The target is an anti-sigma factor antagonist from a Gammaproteobacteria bacterium.

Target sequence: MTVWRTRNEPDRHRARRSNARHATPAVLGLTCRQEAPMEIATERDGGTLLLTVSGRIDGLNAHEFQDSATGAIEDADGHVILDFENVSYISSAGLRAVLLIAKTVRERHAQFAVCSLTKLVDEVFRISGFDNIVPIHETRAAAVAAAQR

Starting minibinder sequence: MILKVIVKLPNGEILVKRVNLKDPEPVLGGEPMYRFTLEENGIPIEATVLVDGDHALVILRFPDGEVKAFDVPIEEEDEEIVLRVDVNKDNQ

Structure prediction before any mutation:
Amino acid sequence: MTVWRTRNEPDRHRARRSNARHATPAVLGLTCRQEAPMEIATERDGGTLLLTVSGRIDGLNAHEFQDSATGAIEDADGHVILDFENVSYISSAGLRAVLLIAKTVRERHAQFAVCSLTKLVDEVFRISGFDNIVPIHETRAAAVAAAQR
Amino acid sequence: MILKVIVKLPNGEILVKRVNLKDPEPVLGGEPMYRFTLEENGIPIEATVLVDGDHALVILRFPDGEVKAFDVPIEEEDEEIVLRVDVNKDNQ
Repeated sequence: MTVWRTRNEPDRHRARRSNARHATPAVLGLTCRQEAPMEIATERDGGTLLLTVSGRIDGLNAHEFQDSATGAIEDADGHVILDFENVSYISSAGLRAVLLIAKTVRERHAQFAVCSLTKLVDEVFRISGFDNIVPIHETRAAAVAAAQR
Repeated sequence: MILKVIVKLPNGEILVKRVNLKDPEPVLGGEPMYRFTLEENGIPIEATVLVDGDHALVILRFPDGEVKAFDVPIEEEDEEIVLRVDVNKDNQ
């Protein structure tokens, strides 16, 4: 399965002429993918950036997730927390995005954590060993408290 | 079908492991996951491989307890699926 760029990118002046006849039905089936989109809400308090993520994180939206999270980070943010309370599913692409976000936060000399994993996502983190790579708190309150110390 | 994992260590040593993909370990959440051990001079390095599309996450647990993760492309060679990890690369 090839990764394709079915973006609604309107680069029509410099269109890449990617009219490849081998395009899959996925381009024509855009309307069949009407699951609720992944959403990110941003809150900031006292040098802590809190990102509340909702939905599923998969190969279709992992880049958007990563870009949105890293784009929200400001120089004054000493702590960045991903709140996964409303994340029902995460793929390997989603885990990769979390890893790259964590790396970005570290490069800015800030602290990174994830909190409120659902049972299913928590098990994925534990089974993969990902819980040894990123700090995890059981609750938002715990993550915020750790950030204030 | 064979997953060939090639790991270049900081000391330059190259470890190669072949894993039969016929019977992957069960993964809650539906992600295929493969776990195995690599050895350097009889000392184990634990590996976890998560495959998604044309990339894989390779998570290595070293004997000193350090854990590193690598995002690598999936390559095909001679009907084998190949993952190449260079621990010295700034992928982490």

All structures and outcomes here are computed predictions, not measurements.

The first mutant is Leu50→Pro + Leu57→Ala. These binder leucines sit on strands 4 and 5, against the target's helical Ser92 and Leu95 respectively. If the pair is introduced, binding is predicted to suffer. No reliable pose emerges, perhaps because proline disrupts its strand while alanine is too short to reach target Leu95.

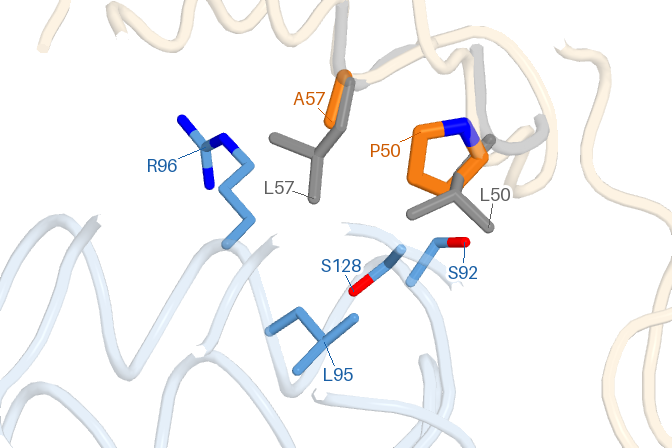
Leu50→Pro + Leu57→Ala near target Ser92 and Leu95, with old side chains gray, new ones orange and target residues blue. In every panel, a dashed line is a polar contact in that particular model; the description keeps to bonds found in a majority of the models.

Met33→Lys + Leu57→Ser replaces a loop methionine resting on target Ile127 and the leucine on target Leu95. Should these changes be adopted, the target is expected to be held more weakly. The binder's placement becomes uncertain. Both changes offer a polar group to a hydrophobic partner, so either could be responsible.

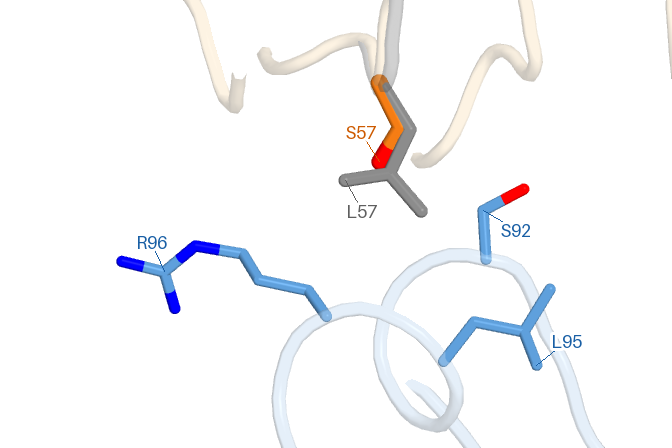
Leu57→Ser beside target Ser92, Leu95 and Arg96.

Met33→Arg + Ile59→Val alters the same contact with target Ile127 and shortens a strand 5 residue lying against target Ser128 and Ile133. This mutant is predicted to bind more loosely than the best design so far, still the starting one. Its contacts cannot be assigned, but adding charge and removing a methyl group may each cost nonpolar packing.

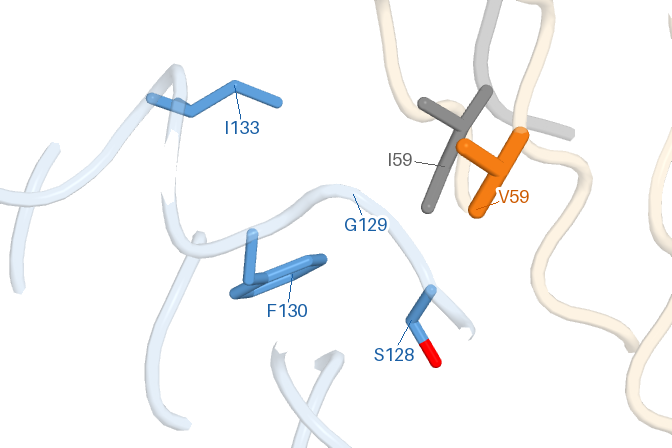
Ile59→Val among target Ser128, Phe130 and Ile133.

In Gly29→Trp + Leu57→Trp, large rings replace a loop glycine that grazes target Tyr89 and Leu120 and the leucine on target Leu95. With this pair, the modelled binder ends up binding worse. It finds no dependable pose, possibly because tryptophan crowds one site or both.

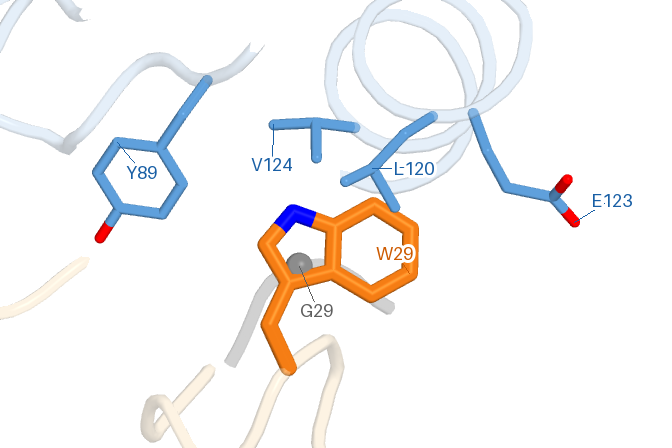
Gly29→Trp near target Tyr89, Leu120 and Val124.

Leu50→Arg + Asp71→Thr changes the leucine against target Ser92 and the strand 6 aspartate that forms a salt bridge with target Arg96. The prediction is a large setback. No trustworthy complex results. Threonine cannot keep the salt bridge, and the added arginine may compound that loss by bringing positive charge toward the same target helix.

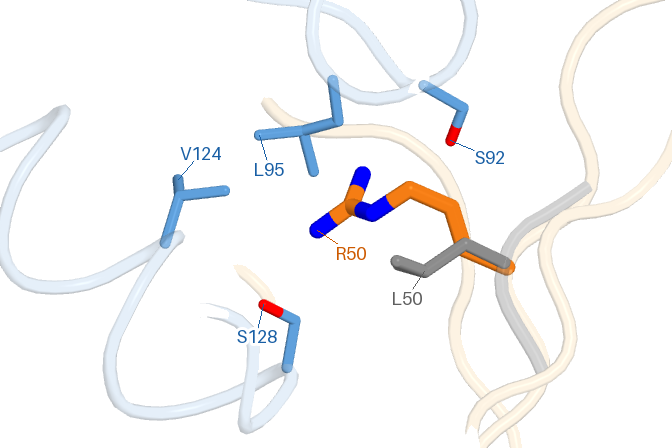
Leu50→Arg among target Ser92, Leu95, Val124 and Ser128.

Asp54→Met + Arg61→Asn involves a loop aspartate with no lasting target contact and a strand 5 arginine that only brushes target Asn132. Computed affinity is about the same, and the starting design stays. Neither new residue engages the target steadily, which may explain the tolerance. Binder Glu31 loses its hydrogen bond to target Tyr89 without evident net cost.

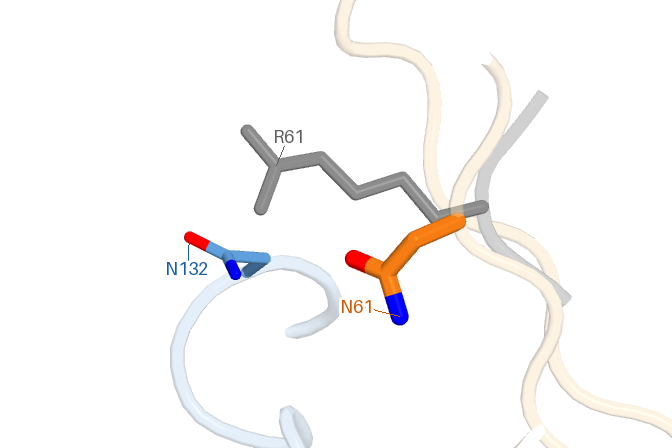
Arg61→Asn beside target Asn132.

Ile59→Tyr + Asn91→Leu replaces the isoleucine on target Ser128 and Ile133 and a loop asparagine lightly touching target Lys103. If both are made, the predicted verdict is impaired binding. The new contacts are uncertain. Tyrosine may be too bulky for the isoleucine's place, though its effect cannot be separated from the leucine's.

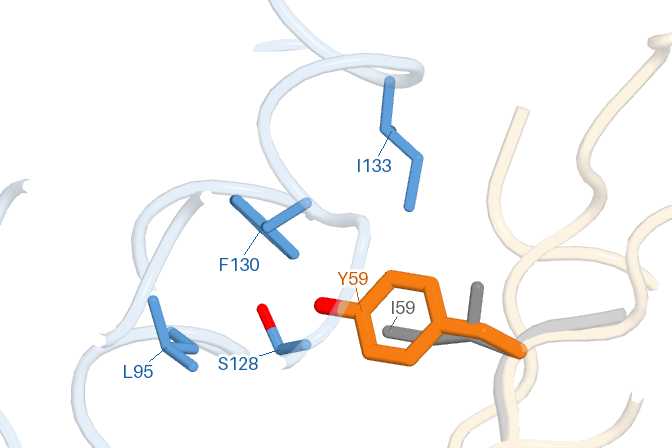
Ile59→Tyr among target Leu95, Ser128, Phe130 and Ile133.

Leu57→Tyr + Arg61→Pro changes strand 5 twice, where it meets target Leu95 and where it skims target Asn132. Should the binder take both, its modelled grip weakens. No clear pose is found. Proline removes a backbone hydrogen-bond donor and may distort the sheet, while the rigid tyrosine ring may fit poorly against the target helix.

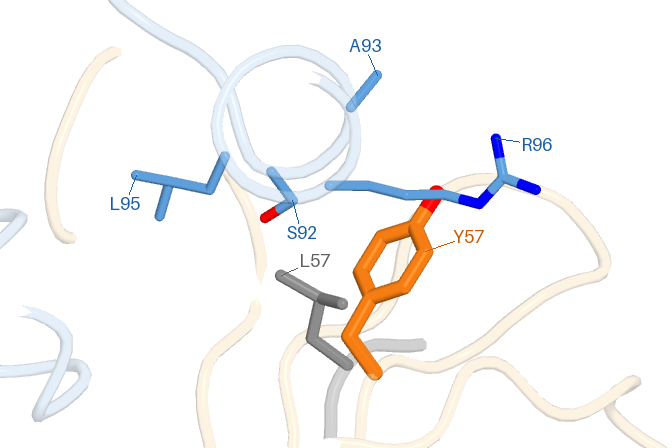
Leu57→Tyr facing target Ser92, Leu95 and Arg96.

Arg35→Glu + Leu50→Asp puts acids in place of the strand 3 arginine, hydrogen-bonded to the backbone of target Ile127, and the leucine on target Ser92. The computed outcome is a looser binder than the best design so far. Its position is unresolved, but glutamate cannot donate arginine's hydrogen bond, and burying aspartate is probably costly.

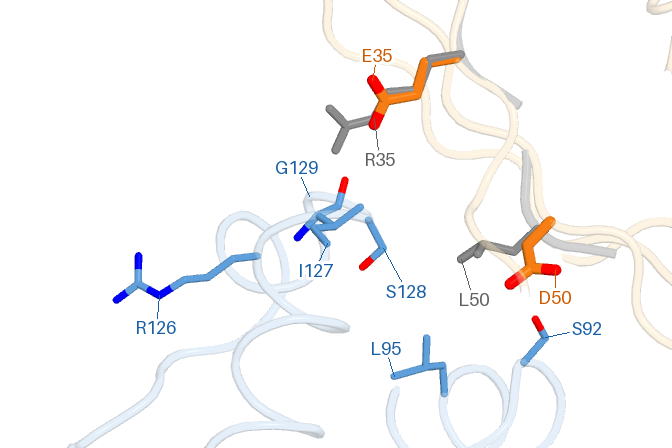
Arg35→Glu + Leu50→Asp near target Ser92, Leu95, Ile127 and Ser128.

Glu31→Tyr + Leu57→His replaces a loop glutamate that touches target Ser91 and hydrogen-bonds to target Tyr89 and Ser92, along with the leucine on target Leu95. As for this mutant, it is expected to bind less well. There is no convincing pose to inspect. Tyrosine may fail to reproduce the carboxylate's bonds, and histidine is a rather polar partner for a leucine.

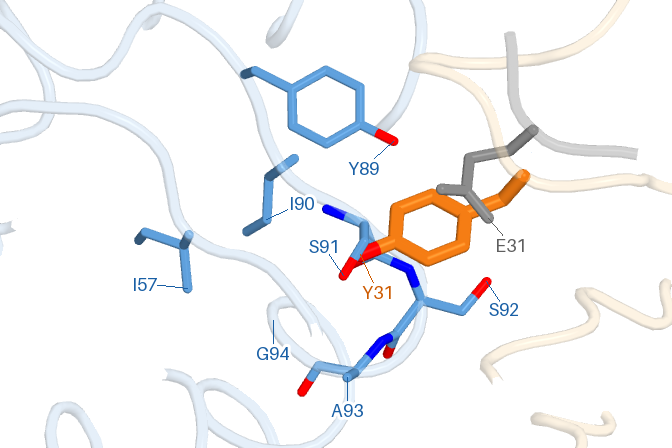
Glu31→Tyr beside target Tyr89, Ser91 and Ser92.

Arg35→Leu + Asp71→Glu exchanges the arginine bonded to the backbone of target Ile127 and lengthens the acid paired with target Arg96. The prediction makes this a step backward. The binder cannot be placed reliably. Leucine's side chain offers no hydrogen bond, and glutamate may keep the charge but misplace it.

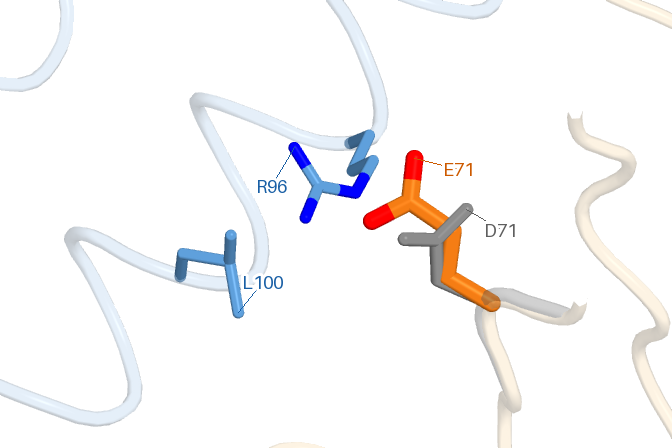
Asp71→Glu near target Arg96 and Leu100.

Gly29→Glu + Phe62→Leu changes the loop glycine grazing target Tyr89 and Leu120 and a strand 5 phenylalanine with no regular target partner. Predicted affinity improves, making this the best design so far, and both changes carry forward. Neither new residue holds a steady contact, but the pose shifts. Binder Leu28, Leu50 and Asp52 gain packing against target Val124, Leu95 and Arg96 respectively, while binder Met33 leaves target Ile127 and binder Ile59 leaves target Ile133. The benefit seems indirect, and the contacts do not reveal which change supplies it.

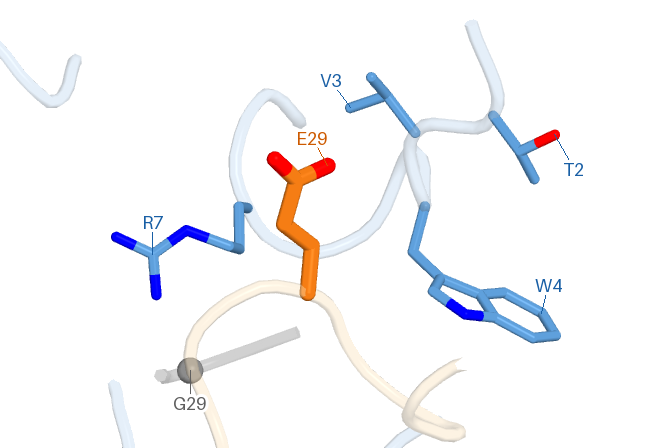
Gly29→Glu with target Thr2, Val3, Trp4 and Arg7.

Thr48→Ile + Val51→Leu enlarges two strand 4 residues that just reach target Ser128 and Ser92 respectively. If these are added, binding is computed to decline. The pose moves: binder Ile48 settles against target Ser128, binder Ile59 regains target Ile133, and binder Leu51 remains marginal. These added contacts do not explain the loss, though position 48 may prefer a polar group.

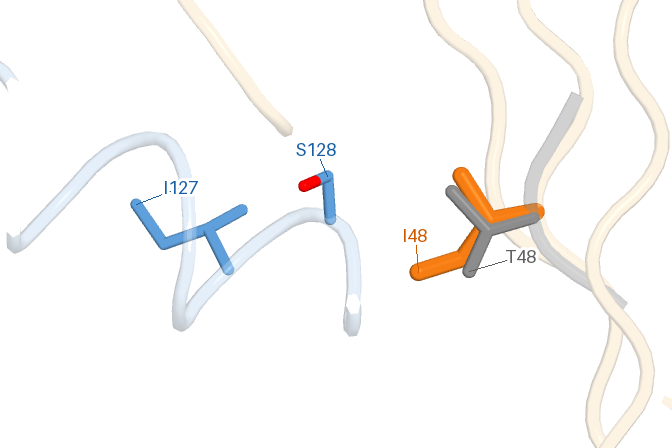
Thr48→Ile beside target Ile127 and Ser128.

Val27→Leu + Leu28→Pro alters adjacent loop residues resting on the target's helical Ile127 and Val124 respectively. Should the pair be adopted, the target is predicted to be held far more tightly, and both changes are kept. In a shifted pose, binder Leu27 retains target Ile127, while binder Pro28 spans target Leu120, Glu123 and Val124. Binder Glu29 now forms a salt bridge with target Arg56 and lies against target Tyr89. Binder Met33 recovers target Ile127, although binder Leu50 loses target Leu95. Proline may stiffen the loop into a shape that suits this helix, but neither change is tested alone.

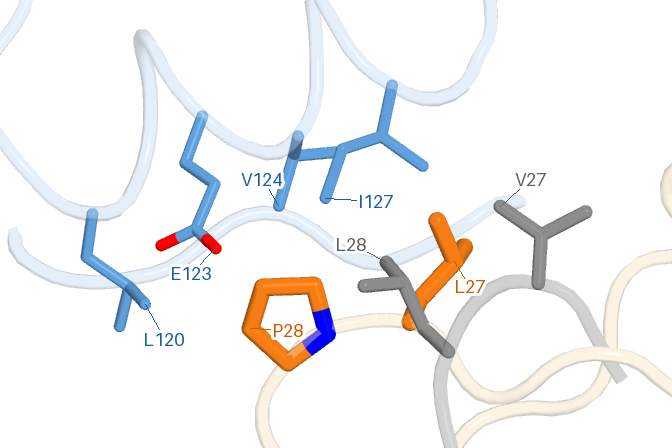
Val27→Leu + Leu28→Pro along target Leu120, Glu123, Val124 and Ile127.

Thr48→Asn + Leu57→Met replaces the threonine now packed against target Ser128 and the leucine now touching target Leu95 and Phe130. This mutant is modelled as tighter than the best design so far and takes its place. Binder Asn48 hydrogen-bonds to the backbone of target Ser128, and binder Met57 adds target Leu99 to the leucine's partners. Binder Glu29 also gains target Leu120, and binder Ile59 gains target Gly129. The amide's bond may help, as may methionine's flexible, nonpolar reach, which the smaller and ring-bearing replacements lack.

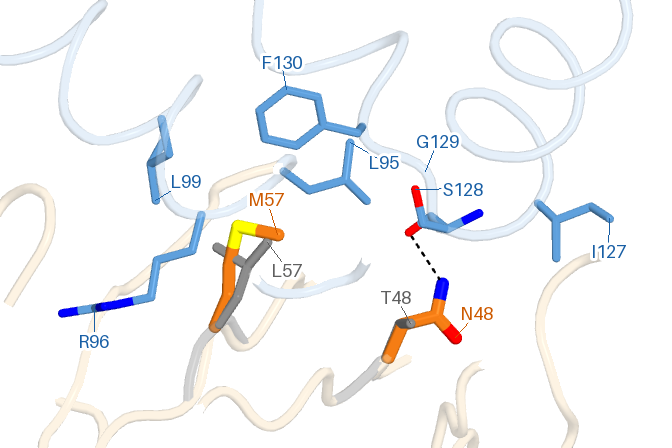
Thr48→Asn + Leu57→Met among target Leu95, Leu99, Ser128 and Phe130.

Asp23→Ser + Ile59→Thr changes a loop aspartate without a persistent target contact and the isoleucine covering target Ser128, Gly129 and Phe130. Here the binder ends up with far worse predicted binding. Its pose is no longer dependable. Threonine is smaller and more polar than isoleucine and probably fills this site poorly, though the loop change may contribute.

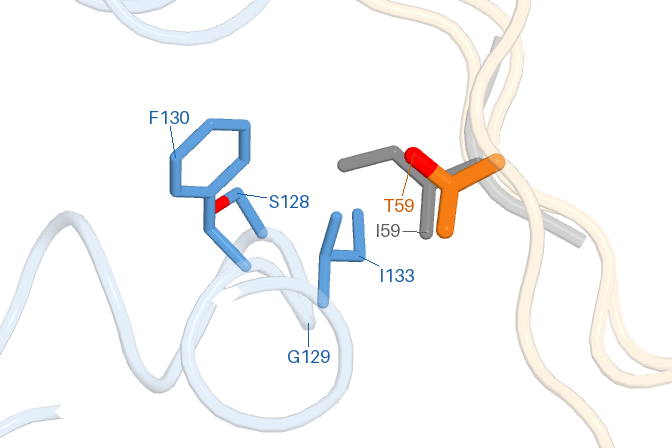
Ile59→Thr near target Ser128, Gly129, Phe130 and Ile133.

The best design overall carries Val27→Leu + Leu28→Pro + Gly29→Glu + Thr48→Asn + Leu57→Met + Phe62→Leu. It is predicted to bind far better than the start, with a confidently modelled interface.

Final sequence: MILKVIVKLPNGEILVKRVNLKDPEPLPEGEPMYRFTLEENGIPIEANVLVDGDHAMVILRLPDGEVKAFDVPIEEEDEEIVLRVDVNKDNQ

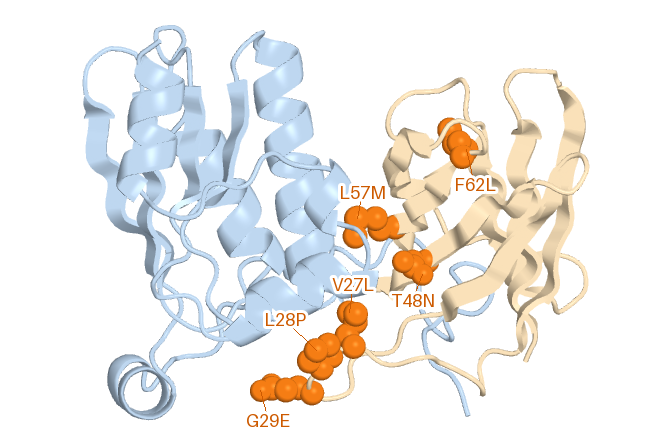
The whole final complex, with the target pale blue, the binder pale orange and side chains that differ from the start as orange spheres.

The predictions favor a binder that lays nonpolar side chains of moderate size against this target's helices. On the binder's sheet, that means flexible Met57 against target Leu95, Leu99 and Phe130, Ile59 over target Ser128 through Phe130, and Leu50 on target Ser92. In the binder's loop, Leu27, Pro28 and Met33 cover the target helix from Leu120 to Ser128. Binder Leu21, Val51, Ile74 and Ile81 also gather around target Trp4, though no mutant isolates their value.

Around this packing, the favored polar residues have specific partners. Binder Glu29 pairs with target Arg56, binder Asp52 and Asp71 with target Arg96, and binder Asp90 with target Arg106. Binder Glu31 hydrogen-bonds to target Tyr89 and Ser92, while binder Arg35 and Asn48 reach the target backbone at Ile127 and Ser128.

The predictions disfavor mutants with proline in binder strands 4 or 5, charge at position 50, basic residues at 33, small or aromatic residues at 57, or smaller, polar or aromatic residues at 59. Those replacing binder Glu31, Arg35 or Asp71 also fare worse. Because every mutant pairs two changes, each of these single-position preferences remains an inference.